# A nanobody meets a HIT domain, edit by edit

Our target is a HIT domain-containing protein from Hyphomicrobiales. The site spans its N-terminal segment, several strands with their neighboring loops, and one face of a helix.

Here is the target: MSDRPILETEHFYMLASIDPVVPVAGMVIPKRHSVDPFEMNGEEWADFANALAAAKAHFEDHKPAGFTLGWNVGAVGGQHVFHTHLHIIPRFEGEPNQGVGIRRIFRPADWRPAN

And here is the starting nanobody: EVQLVESGGGVVQPGGSLRLSCAASGFKFKFFSMYWYRQAAGIERELIASIAVNGKAKYVDSVKGRFTISRDNSENTMYLQMNSLRAEDTGLYYCARKGVMISPDTGTIHPTPGYWGQGTLVTVSS

In silico complex, binder last:
Amino acid sequence: MSDRPILETEHFYMLASIDPVVPVAGMVIPKRHSVDPFEMNGEEWADFANALAAAKAHFEDHKPAGFTLGWNVGAVGGQHVFHTHLHIIPRFEGEPNQGVGIRRIFRPADWRPAN
Amino acid sequence: EVQLVESGGGVVQPGGSLRLSCAASGFKFKFFSMYWYRQAAGIERELIASIAVNGKAKYVDSVKGRFTISRDNSENTMYLQMNSLRAEDTGLYYCARKGVMISPDTGTIHPTPGYWGQGTLVTVSS
């Protein structure tokens, strides 16, 4: 079953994230198949700036205070779909884990930020 | 739903000009590349021009220098200005937005034909 794209540039689509933990998020995905961003070519990297700008503009209606961006690469890095996809996650003032970034992976599973 | 409606076709003499419009609705137009195709009788549709979200235009050689694609994101409308028309430009002109399919097992992205308008007829009559 196909997902509906949120945006399309020359070399990328953005799709909505289906992760129930992060309901307002997207995935920026190259049209050409590759497994990780290390395989993206020069034309894709040149267009990536346009894809990020469009993705950021799409989220402006939600008035984010910041973003977390990242690729999970390889199964050990948390990749479950082996087609390159950048997670773009808008972040908001007052959210439960405000200020917690990608370094959370170095903490125990039950860790919580200080109240 | 995605809807694309072409207009501006008509009968014109060789060397003349026409301006086609594509009115889009049902999606956030400014976030998508848009495409013009044409179809002459007995021939498959051919891509003739595209315009990216940043306004970058591309053309096939047969129309380069004569046709200009543009977009107005505030009006959700794409245009094709056609100058120096020739008999071989006769055909049905479609605007399009591409779609995508994801393979459920691998996550591989497959562009699909996507969404098309009904077409607008251009006749260049000698």

Numbering runs sequentially along each chain, without an antibody scheme. Every structure and every change in binding we discuss is predicted, not measured. Each candidate is made from the baseline, our best design so far, and compared with it.

## CDR3 and the target's Val81 patch

We begin with G107W, in CDR3, where the glycine only grazes the target's Val81. This edit is predicted to improve binding and enters the baseline. The tryptophan lies against the target's Met27, Val81 and His85, so its broad ring probably covers surface that glycine leaves bare.

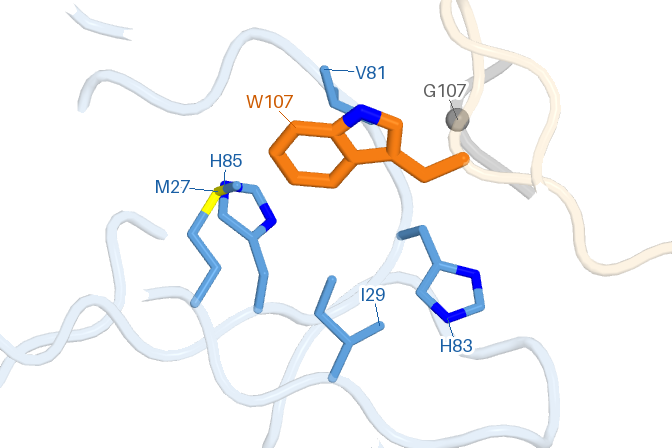
G107W, with the old residue in gray, the new one in orange, and target residues including Met27, Val81 and His85 in blue. Each close-up shows one of several predicted models, with close polar atoms joined by dashes; the text counts only contacts that most of the models share.

Next, W107V trades that ring, with its hold on the patch, for a small branched side chain. The candidate is expected to be a weaker binder, so tryptophan stays. Valine reaches only the target's Val81, suggesting that hydrophobic character needs enough reach to be useful here.

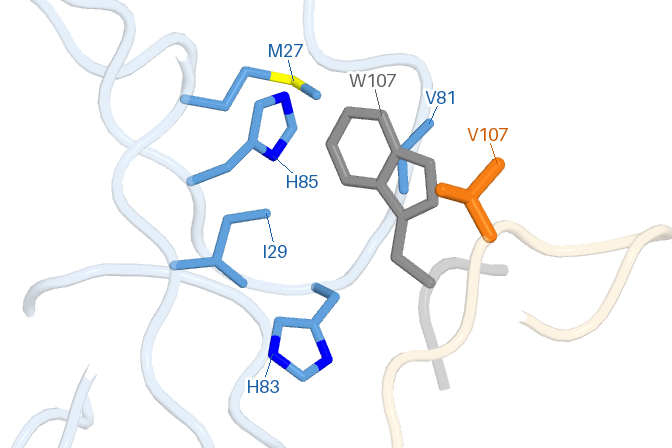
W107V beside the target's Met27, Val81 and His85.

## CDR1 between strand and helix

F31L changes a phenylalanine that rests on the target's Leu7, Ala57 and His58 and pairs its backbone with Glu8. We get what is expected to be a stronger binder, and a new baseline. Leucine keeps the backbone bond and touches the target's Leu7, Ala54 and His58. The binder's Lys28 also gains a hydrogen bond to target His58 and a salt bridge to Asp61, while its Lys56 pairs with target Glu10. Perhaps the smaller side chain lets CDR1 settle against the helix.

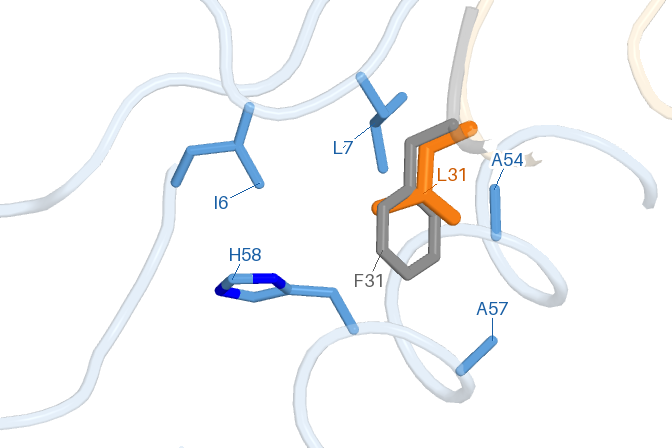
F31L among the target's Leu7, Ala54, Ala57 and His58.

Now consider F32K+M101H. The binder's Phe32 covers the target from Pro5 to Glu8, and its Met101, in CDR3, touches target Ser2. Together the edits are predicted to impair binding severely, and we drop them. The candidate cannot be placed reliably, so we have no new contacts to read. A charge on that largely nonpolar stretch may be costly, but neither edit is tested alone.

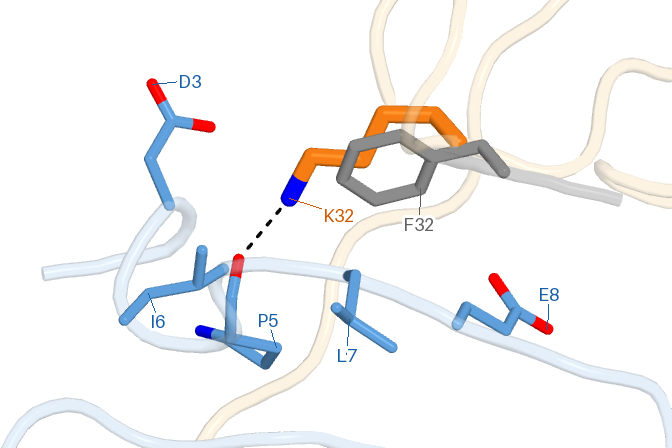
F32K near the target's Pro5, Ile6, Leu7 and Glu8.

L31W puts tryptophan where leucine meets the target's Leu7, Ala54 and His58. This is expected to be a much weaker binder, and leucine remains. The ring touches the same residues as phenylalanine, while the binder's Lys28 and Asn54 lose their contacts with the helix. Taken together, the variants suggest a space better suited to a compact side chain.

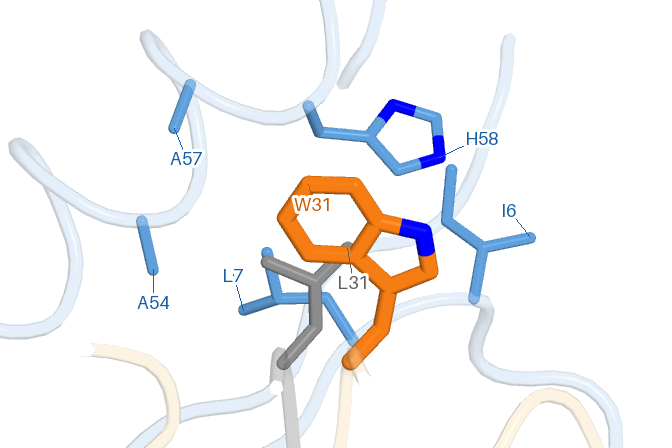
L31W among the target's Leu7, Ala57 and His58.

## CDR3 across the strands and loops

With I109L we reshape a CDR3 side chain that touches the target's Tyr13 and Lys31. Predicted binding is essentially unchanged, so the baseline keeps isoleucine. Leucine holds on to Lys31 but not Tyr13, and the binder's Lys56 loses its salt bridge. The contacts do not explain why these losses cost so little.

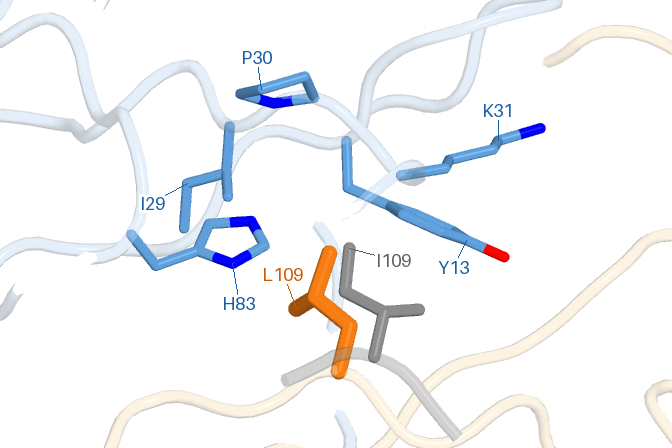
I109L beside the target's Tyr13, Ile29 and Lys31.

S33A+M101T+W107S spans CDR1 and CDR3. The serine pairs its backbone with target Glu8, the methionine touches target Ser2, and the tryptophan covers the Val81 patch, here including Ile29 and His83. The combination is predicted to impair binding greatly and is set aside. No dependable arrangement emerges for the complex. Losing the large ring plausibly contributes, though we cannot divide the blame.

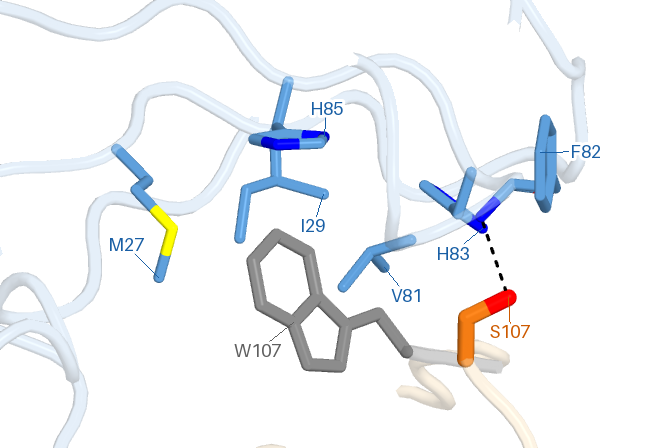
W107S near the target's Met27, Val81, His83 and His85.

K98R+M101F+T108R lies entirely in CDR3. Lys98 brushes the target's Glu8, Met101 rests on its Ser2, and Thr108 has no lasting partner. This candidate is expected to be a stronger binder, and all three edits carry forward. Arg108 now lies against target His33 and hydrogen-bonds to it, whereas Arg98 and Phe101 only skim the target. That makes Arg108 a tempting explanation, but no candidate isolates it.

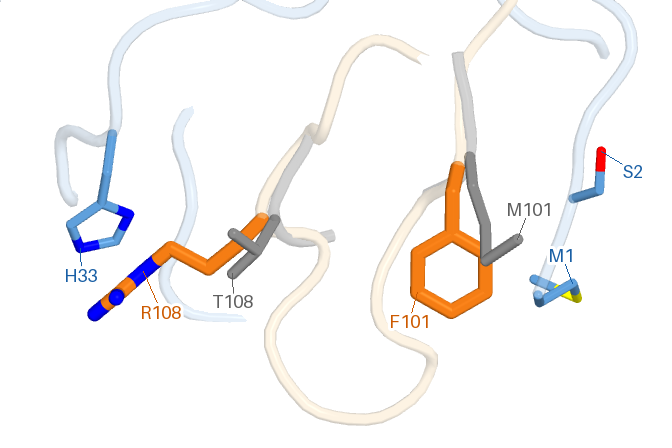
M101F+T108R with the target's Met1, Ser2 and His33.

## The target's Glu8 and Asp61

What about Y35G, which removes a CDR1 tyrosine hydrogen-bonded to the target's Glu8? It is predicted to impair binding sharply, so the baseline stands. Glycine makes no steady contact, and the binder also loses a Ser33 hydrogen bond and the Lys56 salt bridge. Its Arg98 gains a salt bridge to Glu8, apparently too little to compensate. The tyrosine may both hold the glutamate and support its own neighbors.

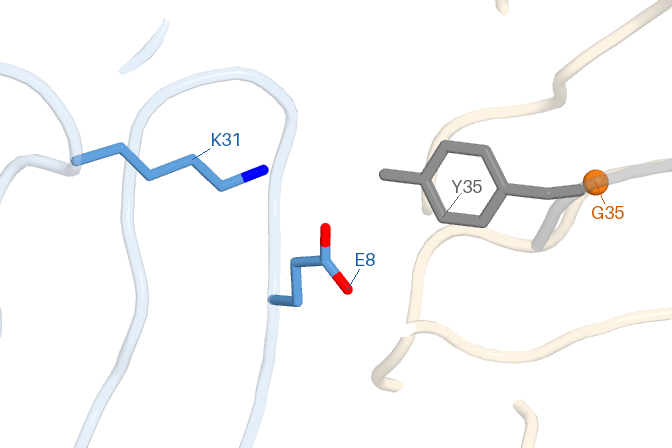
Y35G beside the target's Glu8 and Lys31.

K28R keeps the positive charge of a CDR1 lysine bonded to the target's His58 and Asp61. The result is expected to be a weaker binder, and we retain lysine. Arginine makes the same kinds of bonds, so local contacts do not explain this. Elsewhere some contacts form while the binder's Ser33 and Lys56 lose others, which may reflect a shift in how the nanobody sits.

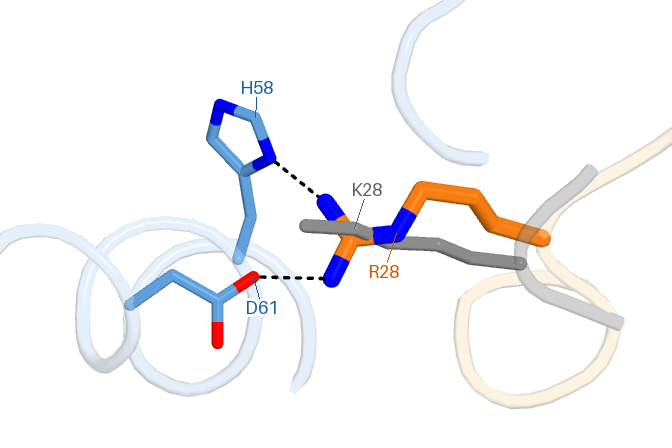
K28R facing the target's His58 and Asp61.

## CDR3 and the target's N-terminus

In G99N+I102L, the glycine being replaced lightly touches target Tyr13, and the isoleucine sits on target Leu15. The pair is predicted to improve binding and joins the baseline. Asn99 makes only glancing contact with the target's Ser2 through Pro5 and with Tyr13. Leu102 keeps Leu15 and adds a backbone hydrogen bond to target Asp3. CDR3 may now fit the N-terminal segment better, through either edit or both.

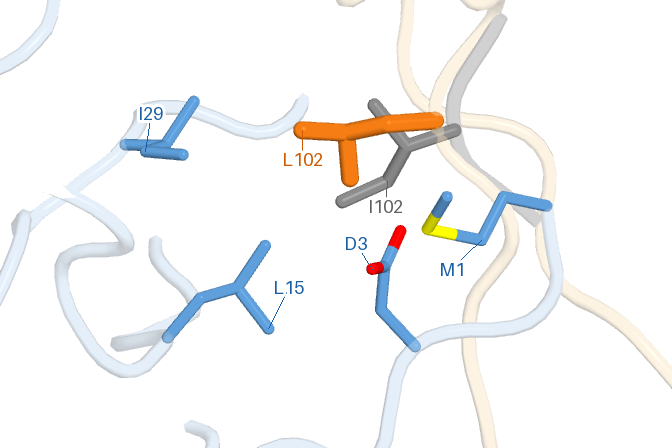
I102L with the target's Met1, Asp3, Leu15 and Ile29.

Now W107S comes alone, taking the ring off the target's Met27, Val81 and His85. We expect a weaker binder from this edit, and tryptophan is kept. Serine touches target Phe82 and forms hydrogen bonds with His33, Phe82 and His83. However, the binder's Val100 loses its backbone bond to target Asp3, and its Leu102 leaves Leu15. As with valine, a small residue seems unable to replace the ring's broad packing.

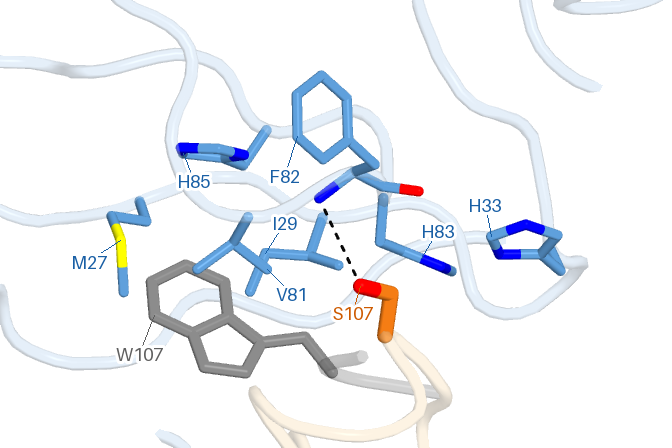
W107S among the target's His33, Val81, Phe82 and His83.

I109L returns on the present baseline, where isoleucine touches the target's Tyr13, Ile29 and Lys31. This time it is predicted to impair binding greatly, and is discarded. Leucine loses Ile29, and the binder's Val100 and Leu102 both lose backbone bonds to target Asp3. The remodeled loop may depend on isoleucine's shape in a way the earlier one does not. An edit that is neutral in one setting need not be so in another.

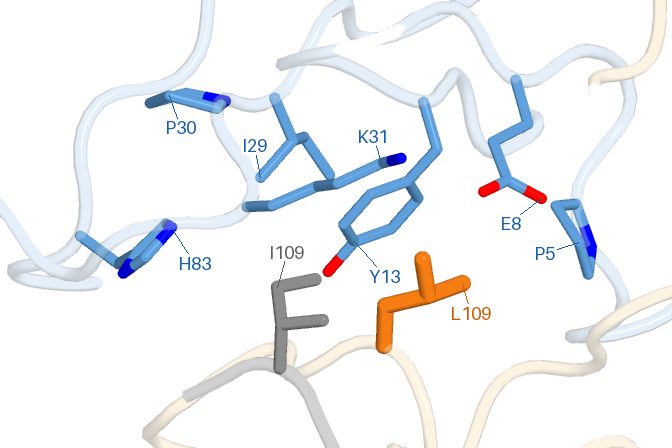
I109L near the target's Pro5, Tyr13, Ile29 and Lys31.

## The target's Glu8 to Glu10 stretch

Y35A+N54Y+K56T reaches from CDR1 into CDR2. On the target, the tyrosine holds Glu8, the asparagine touches Asn50, and the lysine forms a salt bridge with Glu10. The candidate is expected to be a far weaker binder and goes no further. Its position on the target is uncertain. Removing partners of both glutamates is a plausible cause, consistent with Y35G, but the bulky new Tyr54 could also matter.

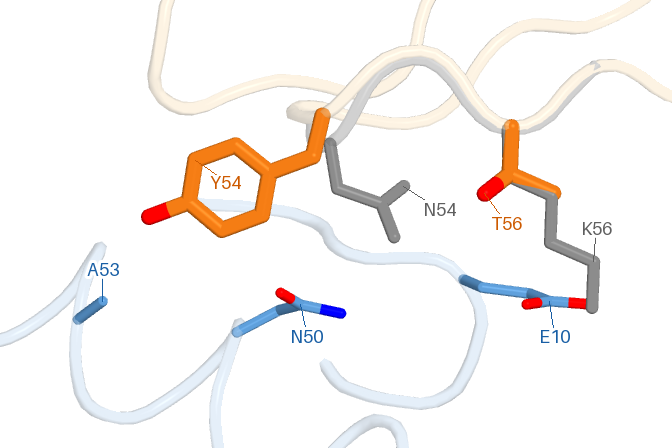
N54Y+K56T, laid onto the earlier design's pose, with the target's Glu10, Asn50 and Ala53.

In S33A+W107S, the old serine hydrogen-bonds to the target's backbone at Glu8 and Thr9, and the tryptophan covers the Val81 patch. These edits are predicted to impair binding, leaving the baseline as it is. Ala33 keeps the backbone pairing and packing with Glu8 but lacks the hydroxyl's bonds, and Ser107 repeats its polar contacts. Since W107S alone fares similarly, we cannot assign a separate cost to S33A.

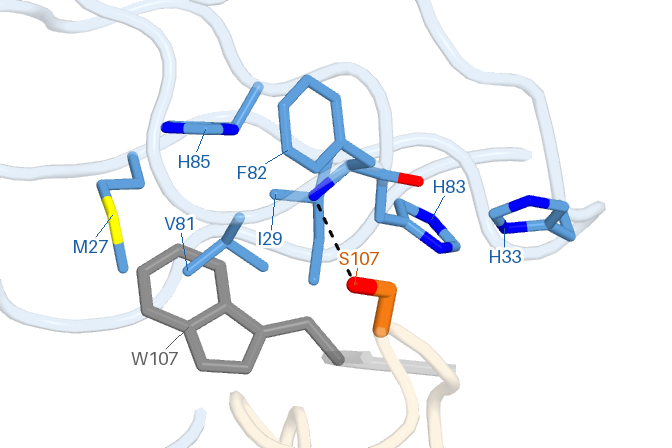
W107S beside the target's Met27, His33, Phe82 and His85.

## The whole interface

Our best design carries F31L+K98R+G99N+M101F+I102L+G107W+T108R. It is expected to be a much stronger binder than the starting nanobody, and its interface is modeled with confidence.

Here is its sequence: EVQLVESGGGVVQPGGSLRLSCAASGFKFKLFSMYWYRQAAGIERELIASIAVNGKAKYVDSVKGRFTISRDNSENTMYLQMNSLRAEDTGLYYCARRNVFLSPDTWRIHPTPGYWGQGTLVTVSS

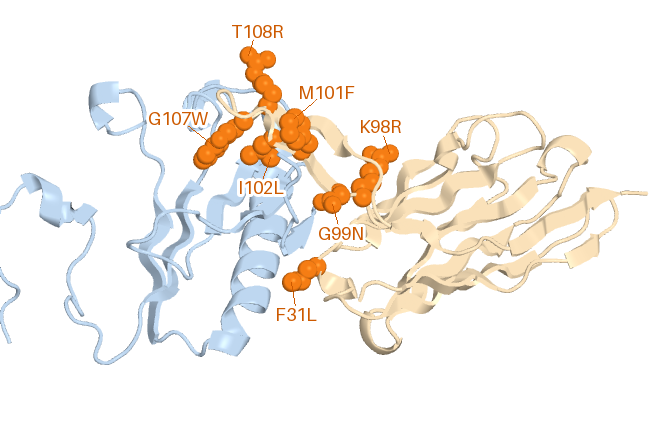
The final complex, with the target in pale blue, the binder in pale orange, and side chains that differ from the start as orange spheres.

So what does this target want? The predictions favor a large aromatic at binder position 107, over the target's Met27, Val81 and His85, and a compact leucine at 31, between strand and helix. They favor keeping the binder's Tyr35 for target Glu8, its Lys28 for His58 and Asp61, and, in the final loop, its Ile109.

With less direct support, they favor the binder's Phe32 on the nonpolar stretch, its lysines beside target Glu10, its Arg108 against target His33, and a CDR3 backbone bonded to target Asp3. They disfavor small residues at 107, bulky rings at 31 and stripping the side chain from 35, and they advise care even with conservative swaps at 28 and 109.